A phenylalanine on a loop is the centrepiece of this site on a winged helix-turn-helix transcriptional regulator from Rhizobiaceae. On one side of it lies a helix bearing several alanines, and on the other a helix carrying a lysine, two arginines and an aspartate. A 74-residue minibinder was varied against this surface. The complexes were modelled, and every outcome is a prediction drawn from those models, not a measurement.

Target sequence: MNEASRECLEQAPCACLKTDYPVSFAIFALARSHRAKAATMLADIGLFPGQEILLMQLAEQDGKPQKSLCESIGLDHSTVAKSVARLERDGLIERRKCPEDGRVSQVHLTIRGREMTDAIARVWADLERQTVRDLTAEERERLIAVTKKILRNTAPPAEEDDAGVCATLSTLA

Starting binder: GGSLEVGEDALKFTIENEEEGLRVVFEVPKKLSLQEKYAEIKQVFVQVAAKNPDYDYEKIEDMYDMAVDLVEAQ

Co-folded model of the target and the binder:
Amino acid sequence: MNEASRECLEQAPCACLKTDYPVSFAIFALARSHRAKAATMLADIGLFPGQEILLMQLAEQDGKPQKSLCESIGLDHSTVAKSVARLERDGLIERRKCPEDGRVSQVHLTIRGREMTDAIARVWADLERQTVRDLTAEERERLIAVTKKILRNTAPPAEEDDAGVCATLSTLA
Amino acid sequence: GGSLEVGEDALKFTIENEEEGLRVVFEVPKKLSLQEKYAEIKQVFVQVAAKNPDYDYEKIEDMYDMAVDLVEAQ
């Protein structure tokens, strides 16, 4: 196998995906590019991708039990426990015992955590503006509508759909 | 695996994830408070995550935890 043949084989999956499955490639490329941009902007405020989701849940409802965060975010208990521990070490949240049941830990934003949620909101606003730059209003509406159709086509066979696209995509990021 | 070398003015880290082939080398000033050290270390690894969008972010966060563990073992 010569050098040209080896190079072709190493690139064949990408070329086949773009040519033979153009919608799947477009979804993959868009998601990858958007996720990378979000990660860059979150890194500038000192966050790993995914940490913003937990902090914003607390911005909406502070003092959640850790088990409630698992349900809200849709992640297992061990994953959330790791994230909570990291954010507490960073000084962005703190755990407090529930006054009514000392076995229940409630998760609260610290002052620095609250300031971070303001910074996250600014990142999201800026990312949205950059994402839709040079899109017409019609293109934005069409993108949202087509995305909803695709999500219905690829959703597991659960009866409750209409889950927010933003929350699902952010969790996967 | 990771290692920490204590220099005169800096803590020098080498953090590796052999499964992913990622090796991160950096320094943190010794005189920083513990919380400031965590922030400096975190900034290194959030930038690694941003530059490696195909990488499993949990593996990079594990590397951050490893560096923190080295500081706490001092």

In the starting design, two binder helices met over the target's Phe48. From the first, Phe45 and Val46 rested against the ring while Lys42 reached across to the target's Asp90. The second presented acidic side chains to the target's Lys82, Arg86 and Arg89, and the connecting loop placed Asp54 against the target's Arg32. Each trial altered the template, meaning the best binder up to that point.

The first trial made the change Glu61Gln, and the binder was predicted to bind better. In the second helix, Glu61 had lain against the target's Phe48 and Arg86, forming a salt bridge with the arginine. Glutamine gave up the salt bridge but kept the packing. A neutral amide of similar size may be easier to accommodate beside an aromatic ring, especially with other binder acids already serving Arg86. This variant became the template.

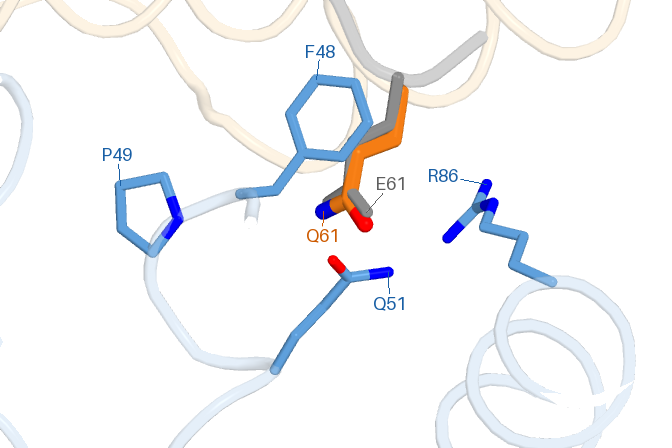
Glu61Gln beside the target's Phe48, Pro49, Gln51 and Arg86, with the old side chain in gray, the new one in orange and target residues in blue. In every panel, a dashed line is a polar contact in that particular model; the text goes by what most predictions agree on, which may be fewer bonds.

Asp54Gln, Glu58Arg and Val68Leu were tried together, and the modelled interface deteriorated sharply. Asp54 had paired with the target's Arg32 and Arg35, and Glu58 with its Lys82 and Arg86; neither replacement held a steady contact. Leucine at 68 still leaned on the target's Arg89, as valine had. Removing one acid and reversing the charge of another, both facing basic residues, probably outweighed the few contacts gained elsewhere, although the individual costs could not be separated. The template was kept.

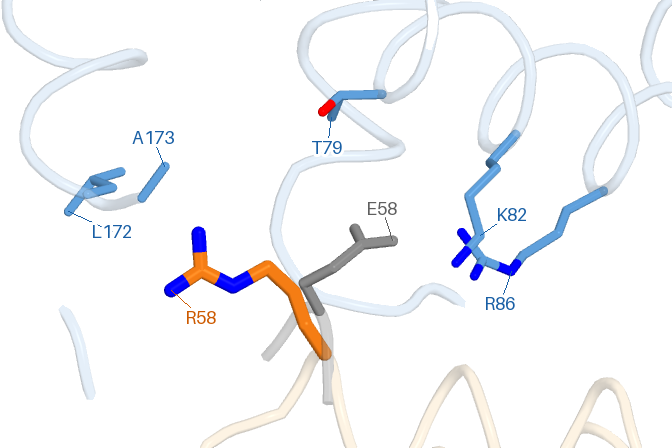
Glu58Arg, shown with the target's Thr79, Lys82 and Arg86.

With Ile60Tyr alone, the binder was predicted to bind much worse, and the change was dropped. Isoleucine in the second helix only grazed the target's Phe48, and tyrosine did no more. The binder's Gln47 even gained hydrogen bonds to the target's Ala43 and Asp44, so the contacts did not explain the result. One possibility is that the larger ring disturbed the packing of the binder's own helices.

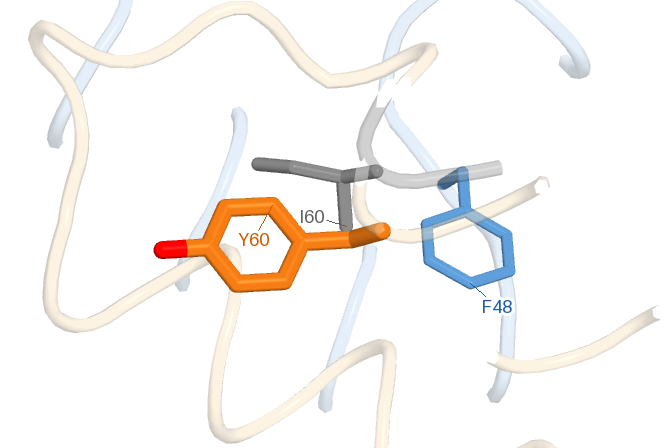
Ile60Tyr near the target's Phe48.

The next trial combined Lys42Asn with Asp62Gln and gave a far poorer modelled interface. Lys42 had lain along the target's Phe48, hydrogen bonded to Gln51 and the backbone of Gly46, and formed a salt bridge with Asp90. The shorter, neutral asparagine retained only the backbone bond. In the second helix, glutamine at 62 barely reached the target's Lys82 and Arg86, both of which aspartate had paired with. Charge pairing had thus been lost from each helix, and either loss could have been costly. Neither change was retained.

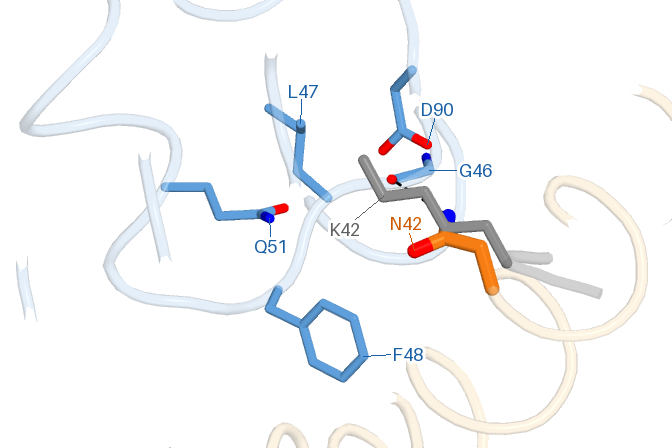
Lys42Asn among the target's Gly46, Leu47, Phe48, Gln51 and Asp90.

Ala49Val, Asp54Val and Asp65Val came next, and this variant was predicted to bind far worse. The model could not place it on the target with confidence, so no new contacts could be read. In the template, Ala49 just brushed the target's Phe48 and Pro49, Asp54 paired with Arg32 and Arg35, and Asp65 bridged Arg86 and Arg89. Valine cannot balance an arginine's charge, which makes the missing acids plausible causes, though crowding at 49 was also possible. The template stayed as it was.

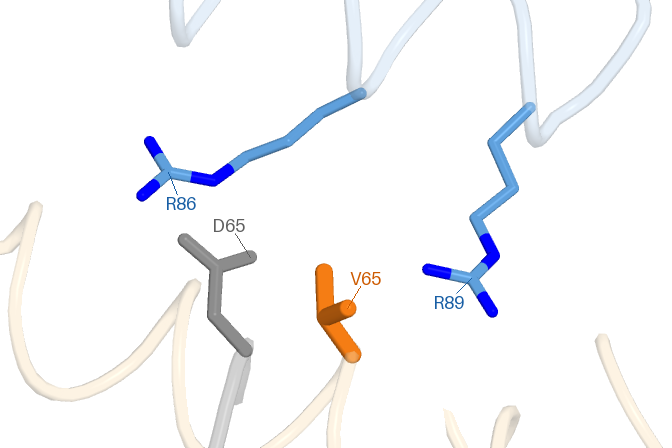
Asp65Val opposite the target's Arg86 and Arg89.

When Tyr57Ser, Tyr64Asp and Met66Glu were introduced in the second helix, the modelled interface improved. Tyr64 had packed against the target's Phe48 and Arg89 and hydrogen bonded to Asp90. Aspartate stayed against Phe48 and formed a salt bridge with Arg89. Serine at 57 had only a faint hold on the target's Pro49, where tyrosine had packed, and position 66 made no lasting contact in either form. Elsewhere, the binder's Ala49 settled against Phe48 and its Gln61 gained a hydrogen bond to Arg86. Better charge matching was a reasonable explanation, but this trial could not credit any one change. All three were carried forward in the new template.

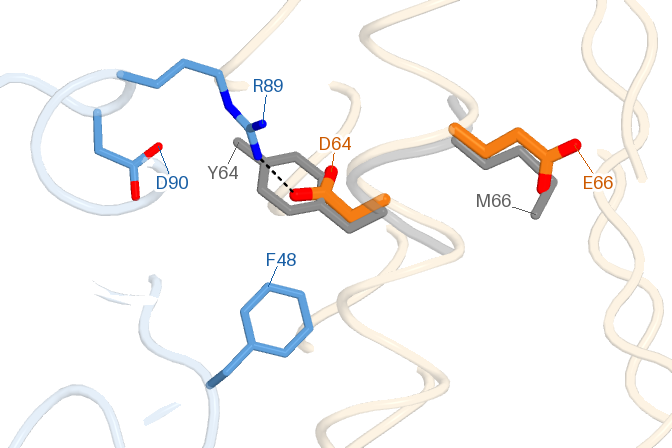
Tyr64Asp and Met66Glu, with the target's Phe48, Arg89 and Asp90.

Leu34Lys with Tyr38Phe left predicted binding about the same. Position 34, in the first helix, had no steady contact with the target as either leucine or lysine. At 38, phenylalanine lay against the target's Arg89 just as tyrosine had, suggesting that the ring supplied the contact and the hydroxyl added little. The template was not replaced.

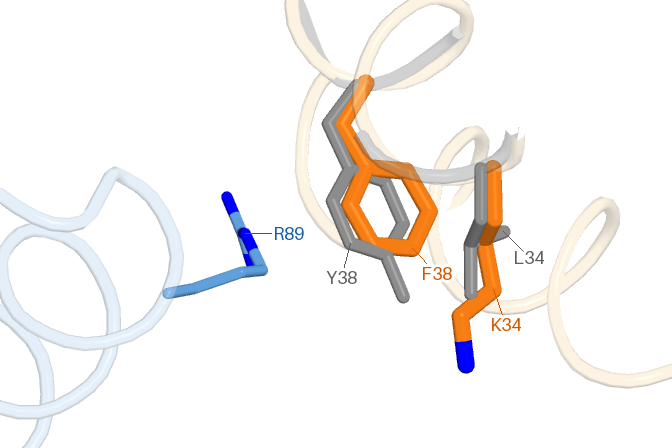
Tyr38Phe and Leu34Lys, with the target's Arg89.

The pair Gln35Asn and Lys42Ser was predicted to bind much worse and was set aside. Gln35 had by then only a marginal contact with the target's Arg89, which asparagine lost. Serine at 42 scarcely reached the target's Gly46 and Phe48, and the lysine's bonds to Gly46, Gln51 and Asp90 disappeared. As in the earlier asparagine variant, a short neutral residue could not span the distance to Asp90. That pointed to Lys42 as the likelier cause, although it was never changed alone.

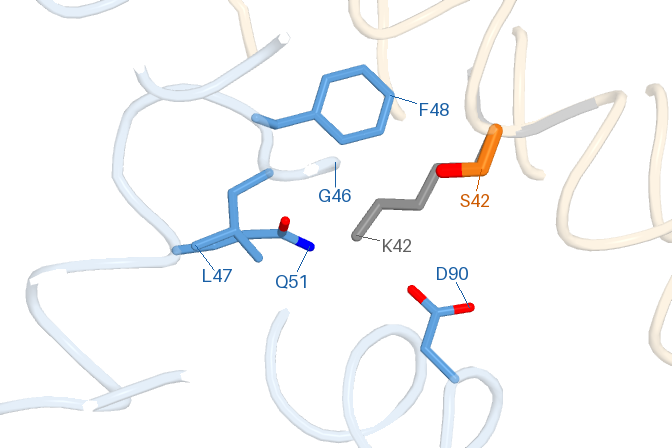
Lys42Ser, shown with the target's Gly46, Leu47, Phe48, Gln51 and Asp90.

Tyr38Phe was then paired with Glu72Lys, and the modelled interface was essentially unchanged. The phenyl ring again rested on the target's Arg89. Position 72, near the end of the second helix, held no persistent contact with either charge, so a charge reversal seemed tolerable where the side chain had no partner on the target. The template remained in place.

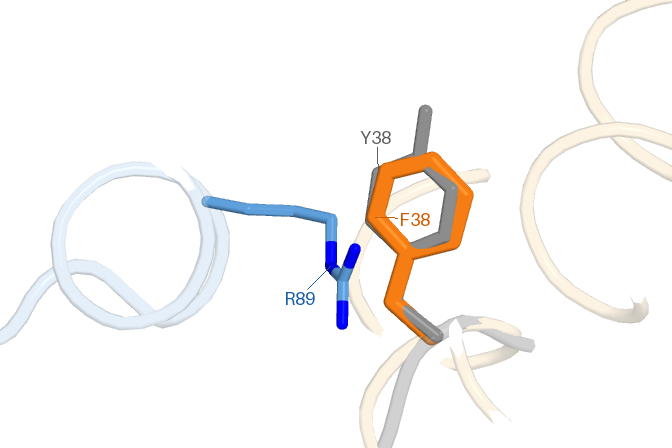
Tyr38Phe next to the target's Arg89.

After Val46His and Val68Tyr, the binder was predicted to bind worse. Histidine met the same target residues as Val46 had, namely Ala43, Gly46, Leu47 and Phe48, and tyrosine at 68 still lay on Arg89. The differences appeared around them. The binder's Lys42 lost its hydrogen bond to Gln51 and its packing on Asp90, and Tyr38 came away from Arg89, while Ala50, Pro53 and Ser57 picked up contacts. The bulkier side chains may have shifted the binder toward its loop end. Both valines were kept.

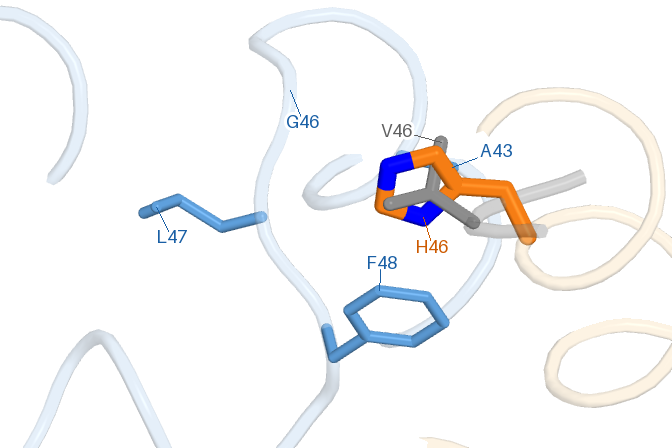
Val46His against the target's Ala43, Gly46, Leu47 and Phe48.

The single change Asp64Met caused the modelled interface to deteriorate. Methionine packed against the target's Phe48 and Arg86, but the aspartate's salt bridge with Arg89 was gone, as was the hydrogen bond from the binder's Lys42 to Gln51. Added hydrophobic contact apparently did not make up for those polar interactions. This result isolated position 64 and supported keeping the acid there.

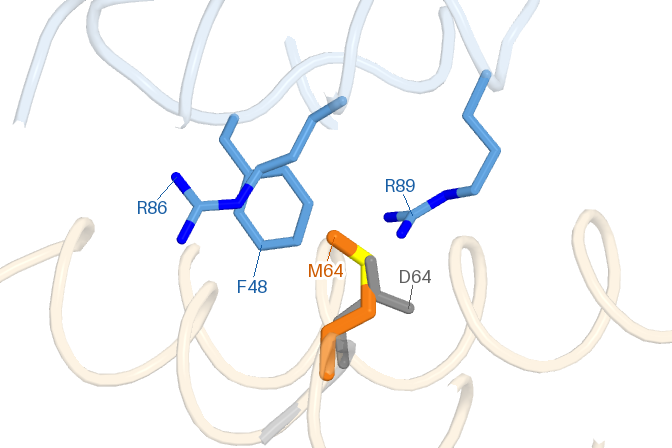
Asp64Met with the target's Phe48, Arg86 and Arg89.

Glu58Gln and Ile60Ala together were predicted to bind far worse, and neither was adopted. Glutamine kept the shape of Glu58 but only skimmed the target's Lys82 and Arg86, where glutamate had made salt bridges. Alanine at 60 packed on Phe48, which isoleucine had hardly reached. The lost charge was the most visible defect, in contrast to position 61, where the same substitution had helped. Removing isoleucine's bulk might also have loosened the binder itself.

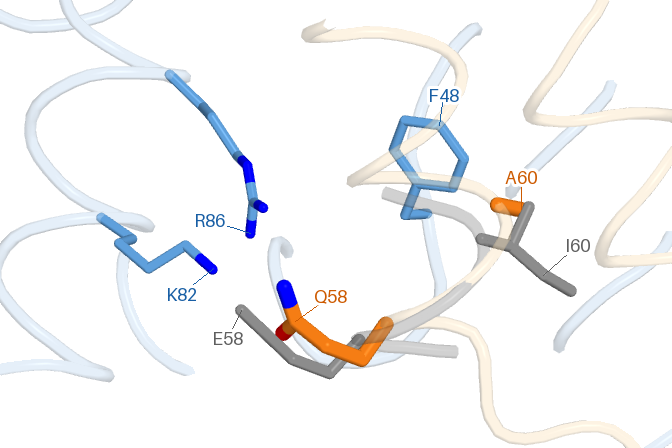
Glu58Gln and Ile60Ala, with the target's Phe48, Lys82 and Arg86.

A trial of Gln43Asn with Tyr55Ala produced a better modelled interface. Gln43, in the first helix, had been in slight contact with the target's Ala43 and Gly46, and asparagine made no steady contact. Position 55, in the loop, engaged the target neither before nor after. The contacts therefore did not account for the gain, which may have arisen within the binder. The variant took over as the template with both changes.

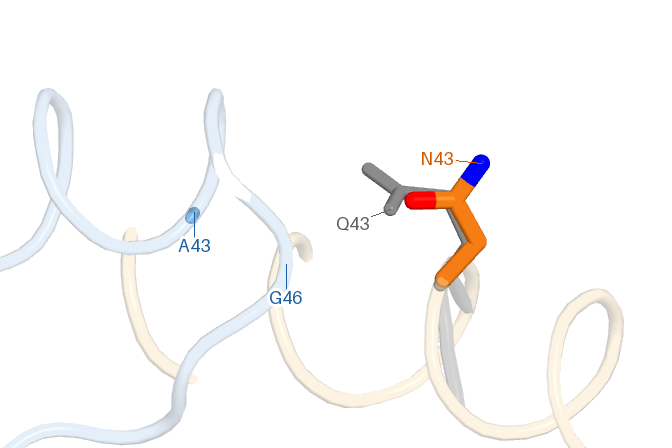
Gln43Asn near the target's Ala43 and Gly46.

Glu58Ile was tested by itself and was predicted to bind much worse. No reliable placement on the target emerged. Glutamate had paired with the target's Lys82 and Arg86, and a branched hydrocarbon could offer neither of them a charge or a hydrogen bond. Taken with the arginine and glutamine variants, this suggested that negative charge was what position 58 contributed. Glu58 stayed.

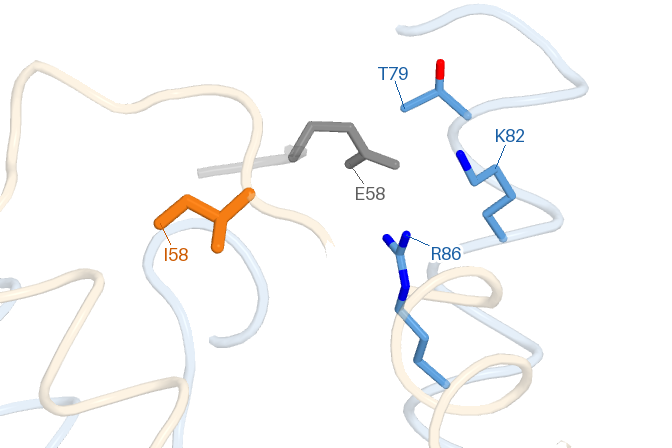
Glu58Ile laid onto the earlier design's pose, with the target's Thr79, Lys82 and Arg86.

With Gln35Trp, Asp54Val and Asp64Trp, the modelled interface deteriorated greatly. Tryptophan at 35 traded a faint contact with the target's Arg89 for an equally faint one with Asp90. Valine at 54 lost the salt bridge to Arg32. Tryptophan at 64 spread over Phe48, Arg86, Arg89 and Asp90 but could not form the aspartate's salt bridge, and the binder's Tyr38 lost its hold on Arg89. As with methionine at 64, broader packing seemed a poor exchange for charge pairing, though blame could not be assigned among the three. The template was retained.

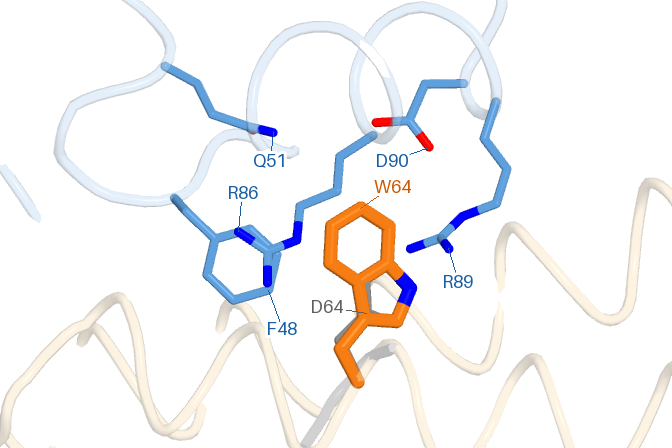
Asp64Trp among the target's Phe48, Gln51, Arg86, Arg89 and Asp90.

The best design overall carried Gln43Asn, Tyr55Ala, Tyr57Ser, Glu61Gln, Tyr64Asp and Met66Glu. It was predicted to bind far better than the starting binder, and its interface was modelled with confidence.

Final binder: GGSLEVGEDALKFTIENEEEGLRVVFEVPKKLSLQEKYAEIKNVFVQVAAKNPDADSEKIQDMDDEAVDLVEAQ

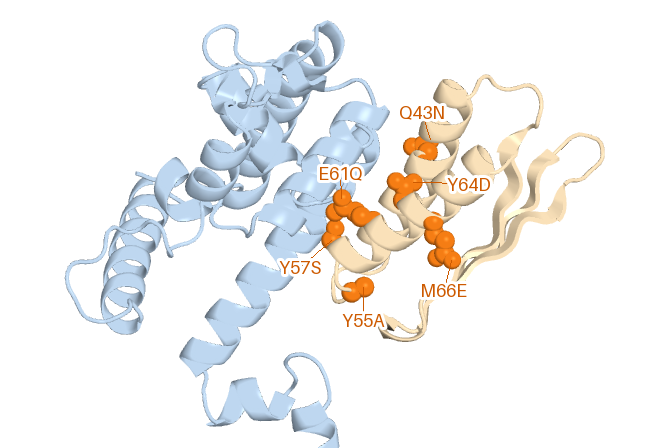
The whole final complex, with the target in pale blue, the binder in pale orange and the side chains that differ from the start as orange spheres.

The predictions favored a binder that enclosed the target's Phe48 snugly and met the surrounding charges with opposite ones. Around the ring, that meant hydrophobic Phe45, Val46 and Ala49, a neutral amide at 61, and the long, positive Lys42 reaching the target's Gly46, Gln51 and Asp90. Along the second helix it meant acids: Glu58 and Asp62 for the target's Lys82 and Arg86, Asp65 for Arg86 and Arg89, and Asp64 for Arg89. Single changes supported the acids at 58 and 64, whereas the case for Lys42, Asp62, Asp65 and the loop's Asp54, which paired with the target's Arg32, rested on combined changes. Either tyrosine or phenylalanine at 38 served against Arg89, with Val68 alongside. The models disfavored replacing those acids with neutral, hydrophobic or basic residues, shortening Lys42, placing a large ring at 60, and enlarging 46 and 68 together.